# Fitting a minibinder to an LC7 protein

An exposed β-strand edge next to a largely nonpolar helical surface poses a twofold chemical problem: a partner must satisfy backbone hydrogen bonds while fitting side chains over uneven, oily ground. Such was the site on the dynein regulation protein LC7 from Micromonosporaceae.

Target sequence: MTQQAITTPPRDWGYLLDGLCTVDGISHALAVAGDGLLIAANRDLPGGIVDQLAATASGLASLTTGASTLMNAGGVEHTVVEMAAGVVIVMAIGDGSQLTVLADKRADLGQVMYEMVSLINRAGAVLTPAPRPPLTP

Starting binder sequence: DDLISFIIVFYDDPDDFPSDSDDISDLFRDLRKAFKKFFRKTAKFFESAGDDDDDDDDDDLLDEVIDAFMKALSKAKKLLNALFKELFS

Here is the predicted structure of the unmutated complex.
Amino acid sequence: MTQQAITTPPRDWGYLLDGLCTVDGISHALAVAGDGLLIAANRDLPGGIVDQLAATASGLASLTTGASTLMNAGGVEHTVVEMAAGVVIVMAIGDGSQLTVLADKRADLGQVMYEMVSLINRAGAVLTPAPRPPLTP
Amino acid sequence: DDLISFIIVFYDDPDDFPSDSDDISDLFRDLRKAFKKFFRKTAKFFESAGDDDDDDDDDDLLDEVIDAFMKALSKAKKLLNALFKELFS
């Protein structure tokens, strides 16, 4: 009973994404693997459409990467889609996965993107534990 | 440099509202088809441009790539509108 619950999955994305959704203007957040499969979503995201959101975010990332290749513009770090109903922001995490946020149109996009970068940096630490100094007697 | 931000603003034409949120899976399938077409047209364009001559076809192929990109964007917009309806209704 004791140890196995503590050796949690290597990802605590659900907790991090719930925290991200406390930012004013952010309504939903999800992390998506490079192949379009959902890694995690915030707890309020309806399960019936979460897989479709994950696939849509992956498709957007692929589409903008293709457009950047056509333009010889390099890799795509951020994709921002502004719509009448709101804003979708997709950020590359650097390991092929991505963070997607759905935000209110009134949200401060600068603040939203700053908070997304902060989460990605913390997620990098979780996925790649900080190197320890060499063991000493 | 090595990384860019890609910004898309859908404010020109609100015609792409879904008529009913009947099937997000169909809208997603449409988006996947449009993306495959864009990828295929882009690859064909680069194969033609690699010949490095004054081919008349290069202008036509680029027009086809741009058209496929705009259609993929239209499908993405429609799908996103449907997803937002589901989330906020």

This 89-residue minibinder paired its strand with the target's edge, around His78 to Glu82, and laid two helices across the neighboring surface. All structures and binding outcomes here were computed, and none was measured. Each variant was built on, and compared with, the best design so far, called the incumbent.

## Leu31Phe

Phenylalanine in place of Leu31, in the binder's first helix, was predicted to be strongly beneficial. Leucine had made no steady contact, whereas the ring rested on the target's Gly59. Glycine leaves a shallow hollow on a helix, which the larger, flat side chain probably filled. Elsewhere, the binder's Phe39 reached target Gly66, and its Leu80 reached target Leu60. This variant became the incumbent.

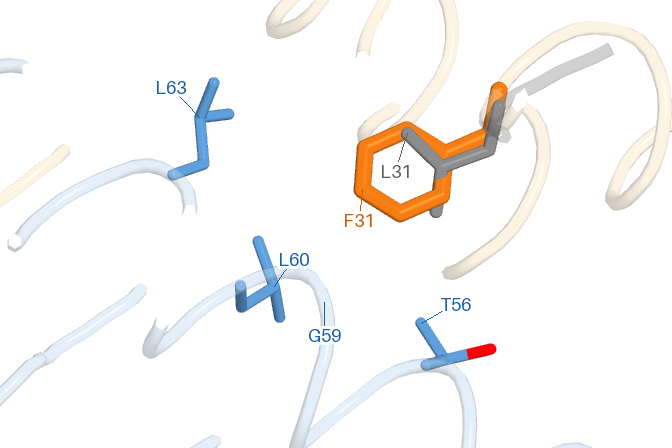
Phenylalanine (orange) in place of Leu31 (gray), with the target's Thr56, Gly59, Leu60 and Leu63 in blue. The close-ups each come from a single predicted structure, whose polar contacts are dashed; some don't hold up in repeat predictions, and the text doesn't count them.

## Ser5Gly and Ile8Phe

Glycine in place of Ser5 and phenylalanine in place of Ile8, both in the strand, were predicted to be neutral together. Glycine gave up serine's hydrogen bond to target His78. Phe8 kept the backbone pairing but traded packing on target Val81 for Thr64 and Thr79. Gains and losses may have canceled, and the incumbent stayed.

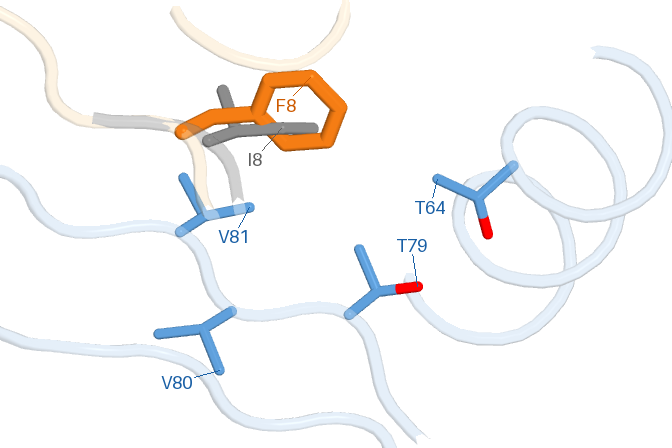
Phenylalanine in place of Ile8, near the target's Thr64, Thr79, Val80 and Val81.

## Phe17Val, Lys78Leu and Leu87Ile

Valine in place of Phe17, leucine in place of Lys78 and isoleucine in place of Leu87 gave a variant predicted to be beneficial. Binder positions 17 and 78 made no steady target contact before or after. Near the end of the second helix, Ile87 retained leucine's contacts with the target's His28 and Ile49 and added Leu45 and Leu102. A snugger nonpolar fit was a plausible cause, though no change was tested alone. All three were carried forward.

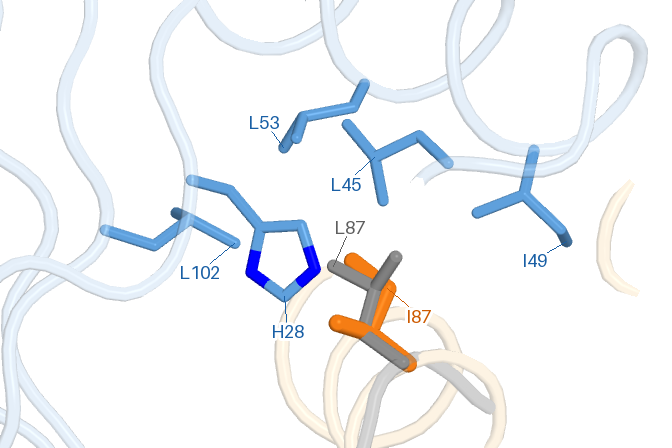
Isoleucine in place of Leu87, among the target's His28, Leu45, Ile49, Leu53 and Leu102.

## Phe69Tyr and Ile87Thr

The pairing of tyrosine in place of Phe69 with threonine in place of Ile87 was predicted to be strongly deleterious. In the second helix, Tyr69 still lay against target Leu63 and Ala67, while the smaller Thr87 lost target Leu45 and Ile49. Each change brought a hydroxyl into nonpolar surroundings, so either could have been costly. Neither was kept.

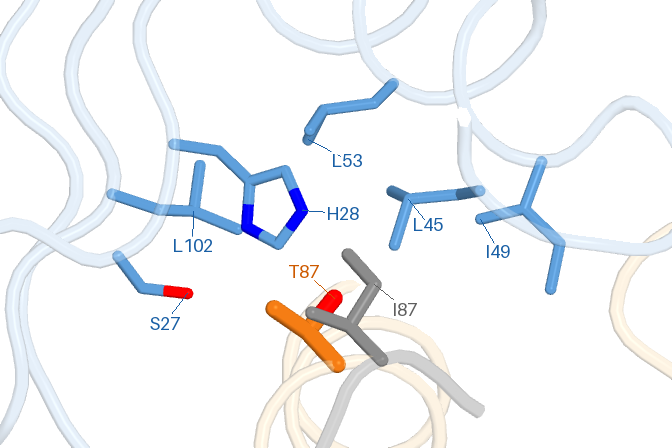
Threonine in place of Ile87, with the target's His28, Leu45, Ile49 and Leu102.

## Ile7Leu, Ala76Gly and Leu79Phe

Leucine in place of Ile7, glycine in place of Ala76 and phenylalanine in place of Leu79 were predicted to be severely deleterious as a set. Previously, Ile7 had grazed target Val80, Ala76 had grazed target Leu60, and Leu79 had rested on target Thr56. The variant had no reliable modeled placement, so new contacts could not be read. Glycine may have loosened the second helix, or the ring may have crowded it. The set was discarded.

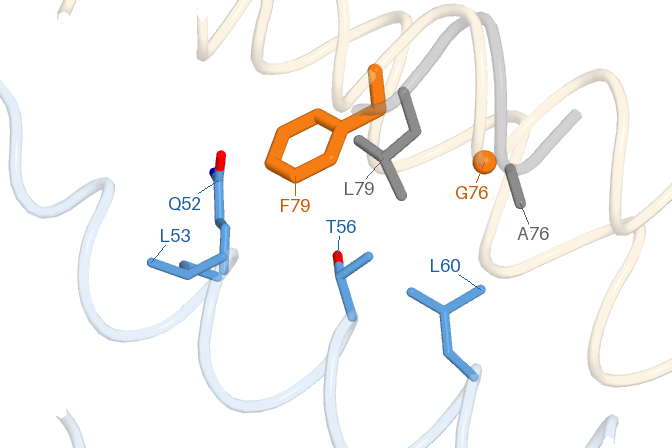
Phenylalanine in place of Leu79 and glycine in place of Ala76, near the target's Gln52, Leu53, Thr56 and Leu60.

## Asp2Asn and Asp12Trp

Two loop changes, asparagine in place of Asp2 and tryptophan in place of Asp12, were predicted to be neutral. A glancing contact at binder position 2 became a backbone hydrogen bond with target Gly75. Tryptophan, despite its size, only touched target Ala84 as aspartate had. The incumbent stood.

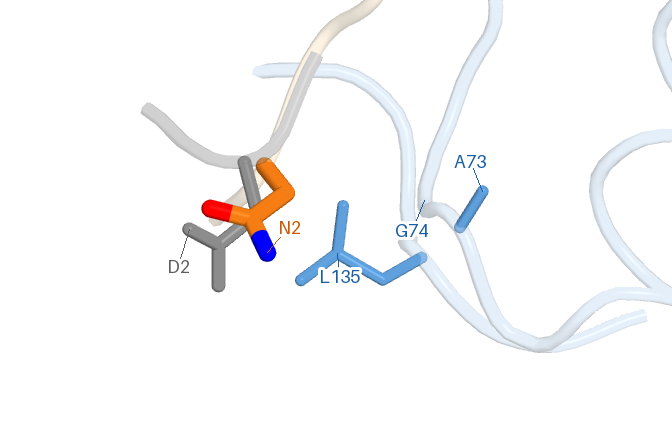
Asparagine in place of Asp2, near the target's Ala73 and Gly74.

## Phe46Leu

Leucine in place of Phe46, in the first helix, was predicted to be neutral. Both side chains packed against target Leu70, suggesting that this contact did not require an aromatic ring. Phenylalanine was retained.

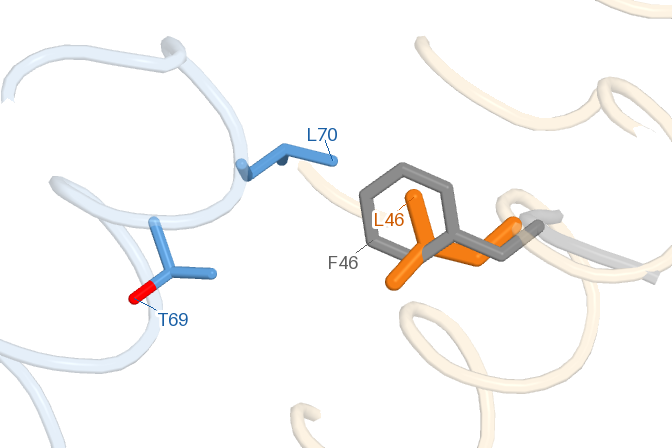
Leucine in place of Phe46, beside the target's Thr69 and Leu70.

## Asn81Phe

A neutral result was predicted for phenylalanine in place of Asn81, in the second helix. The ring met target Met83, just as the amide had, and its extra nonpolar surface found no new partner. The change was dropped.

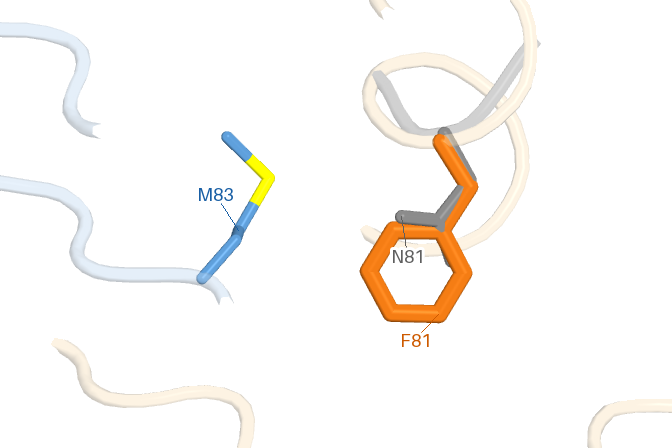
Phenylalanine in place of Asn81, beside the target's Met83.

## Phe6Glu, Phe46Val and Phe84Trp

Glutamate in place of Phe6, valine in place of Phe46 and tryptophan in place of Phe84 were together predicted to be strongly deleterious. Glu6 lost the ring's packing on target Thr64 and Ala67, along with the backbone hydrogen bonds to target His78 and Val80. The binder's Leu3 and Ile4 also lost contacts. Val46 only skimmed target Leu70, whereas Trp84 kept phenylalanine's partners. A charge disrupting the strand was the likeliest explanation, though it was not isolated. The incumbent remained.

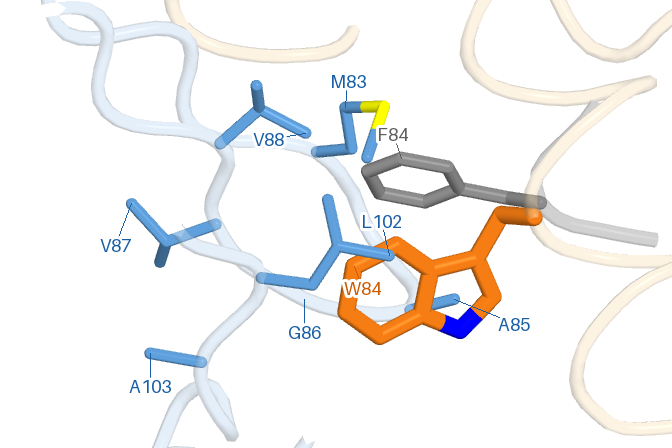
Tryptophan in place of Phe84, with the target's Met83, Ala85, Gly86, Val88 and Leu102.

## Phe38Leu and Leu80Lys

With leucine in place of Phe38 and lysine in place of Leu80, the effect was predicted to be severely deleterious. Phe38 had covered the target's Leu63, Gly66 and Ala67, and Leu80 its Thr56, Leu60 and Met83. The variant could not be positioned with confidence. Burying lysine's charge would be expensive, but the lost ring may also have mattered. Both changes were rejected.

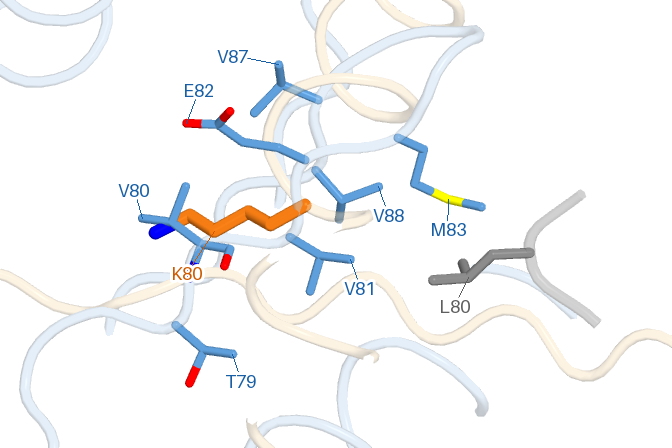
Lysine in place of Leu80, with the variant overlaid on the incumbent's pose, near the target's Val81, Met83 and Val88.

## Phe35Asn and Val65Ala

Asparagine in place of Phe35 and alanine in place of Val65 were jointly predicted to be beneficial. In the first helix, Phe35 had packed on target Gly59, Ser62 and Leu63. Asparagine kept Leu63 and formed a hydrogen bond to the backbone of Gly59. In the second helix, Ala65 still touched target Leu70. The binder's Phe31 gained target Leu60, although its Phe39 lost target Gly66. The hydrogen bond, or closer seating allowed by smaller side chains, may have helped. Both changes entered the incumbent.

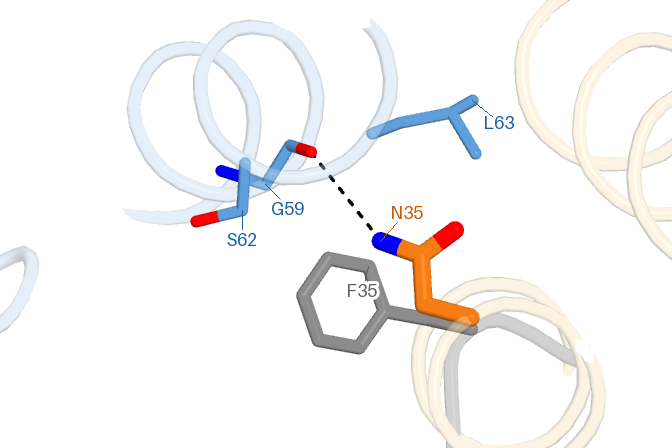
Asparagine in place of Phe35, against the target's Gly59, Ser62 and Leu63.

## Phe46Gly and Phe84Glu

Glycine in place of Phe46 plus glutamate in place of Phe84 was predicted to be deleterious. Glycine let go of target Thr69 and Leu70. Glu84 made hydrogen bonds to the target backbone at Ala85 and Gly86 but lost packing on Val88 and Leu102. Those bonds apparently could not repay the nonpolar contact lost across both positions, and the variant was set aside.

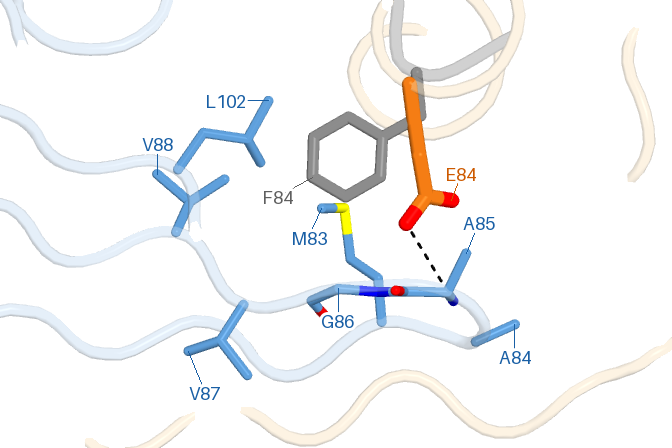
Glutamate in place of Phe84, near the target's Met83, Ala85, Gly86, Val88 and Leu102.

## Phe28Trp, Thr42Ile and Glu86Gln

Tryptophan in place of Phe28, isoleucine in place of Thr42 and glutamine in place of Glu86 were predicted to be neutral overall. In the first helix, Trp28 added target Thr56 to Gln52 and Ala55, and Ile42 settled on target Gly66, where threonine had only brushed Leu70. Gln86 kept target Ile49. The contacts did not explain why the extra packing brought no gain, and the incumbent held.

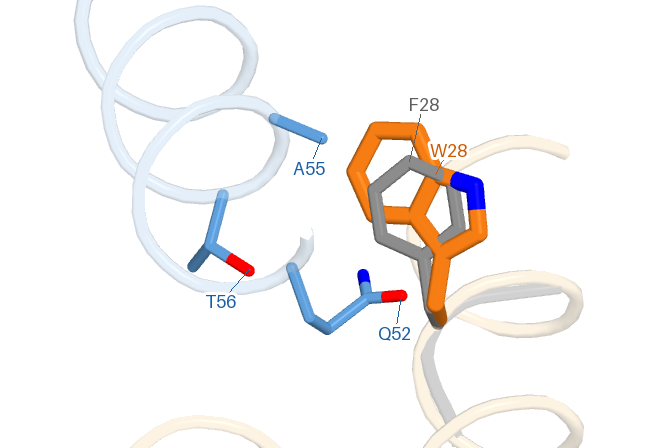
Tryptophan in place of Phe28, over the target's Gln52, Ala55 and Thr56.

## Phe6His, Phe28His and Phe39Trp

A strongly deleterious effect was predicted for histidine in place of Phe6, histidine in place of Phe28 and tryptophan in place of Phe39. The binder's new His28 and Trp39 gained hydrogen bonds to target Gln52 and Ser62, respectively. His6, however, touched only target His78, losing its backbone pairing and the ring's contacts with target Thr64, Ala67, Met71 and Val76. The binder's Leu3 and Ile4 again lost contacts. The resemblance to the Glu6 variant suggested that this position needed a nonpolar side chain. None of the changes was kept.

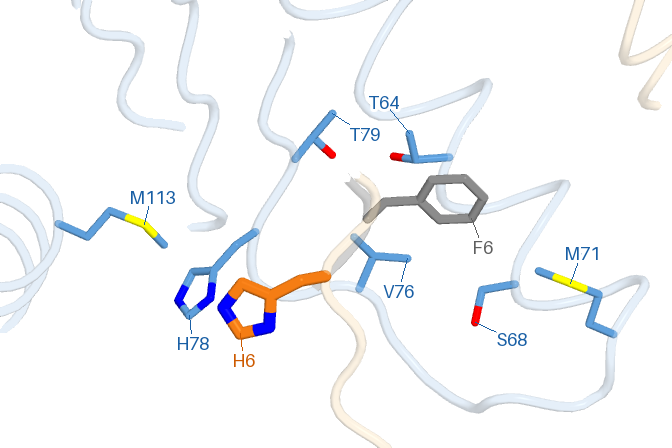
Histidine in place of Phe6, near the target's Thr64, Met71, Val76 and His78.

## Ile7His

Histidine in place of Ile7 was predicted to be neutral. It packed on target Val80, which isoleucine had only grazed, while the binder's Leu80 lost target Leu60. Because strand side chains alternate faces, position 7 presumably pointed away from the nonpolar patch under Phe6, which would explain its tolerance of a polar ring. Isoleucine stayed.

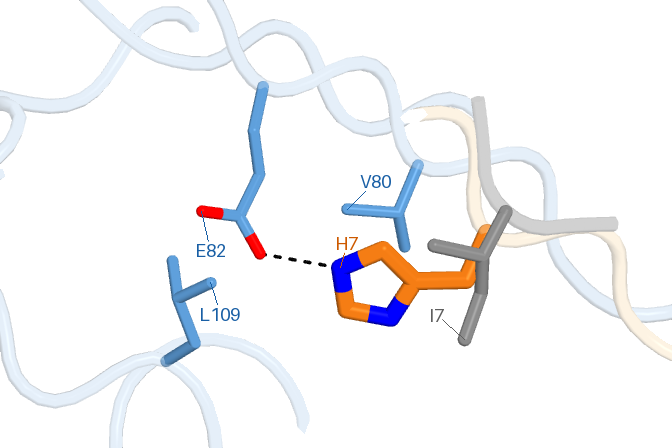
Histidine in place of Ile7, beside the target's Val80, Glu82 and Leu109.

## Leu3Met

For methionine in place of Leu3, at the start of the strand, the prediction was neutral. The flexible chain kept target Gly75 and Glu77 and added Val76, without displacing the incumbent.

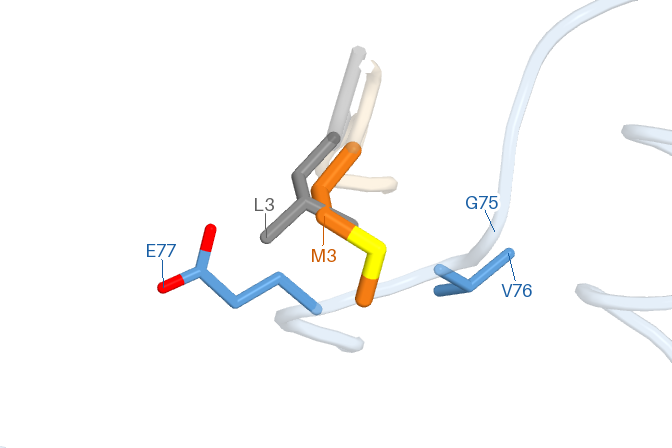
Methionine in place of Leu3, along the target's Gly75, Val76 and Glu77.

## What the predictions favored

The best design carried Val17, Phe31, Asn35, Ala65, Leu78 and Ile87. It had a confidently modeled interface and was predicted to be a large improvement on the start.

Final binder sequence: DDLISFIIVFYDDPDDVPSDSDDISDLFRDFRKANKKFFRKTAKFFESAGDDDDDDDDDDLLDEAIDAFMKALSKAKLLLNALFKEIFS

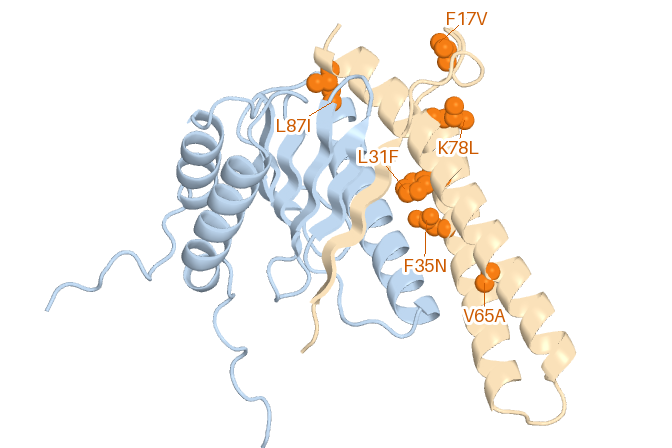
The final complex, with the target in pale blue, the binder in pale orange and the changed side chains as orange spheres.

The predictions favored a binder strand paired with the target's edge through the backbones of Ile4, Phe6 and Ile8, with Phe6 covering target Thr64, Ala67 and Met71. On the first helix they favored a flat ring at position 31 over target Gly59, the only gain traced to a single change. Asn35, able to hydrogen-bond to that glycine's backbone, was favored together with a small Ala65. Either phenylalanine or leucine served at binder position 46.

The best design also kept Phe38 and Phe69 over target Leu63, Leu80 against target Leu60 and Met83, Phe84 on target Val88 and Leu102, and Ile87 against target Leu45 and Ile49. With the caution that the evidence came from combined changes, the predictions argued against polar or charged side chains at binder positions 6, 80, 84 and 87, and against glycine at 46 and 76. Extra bulk at positions 12 and 81 offered no predicted advantage.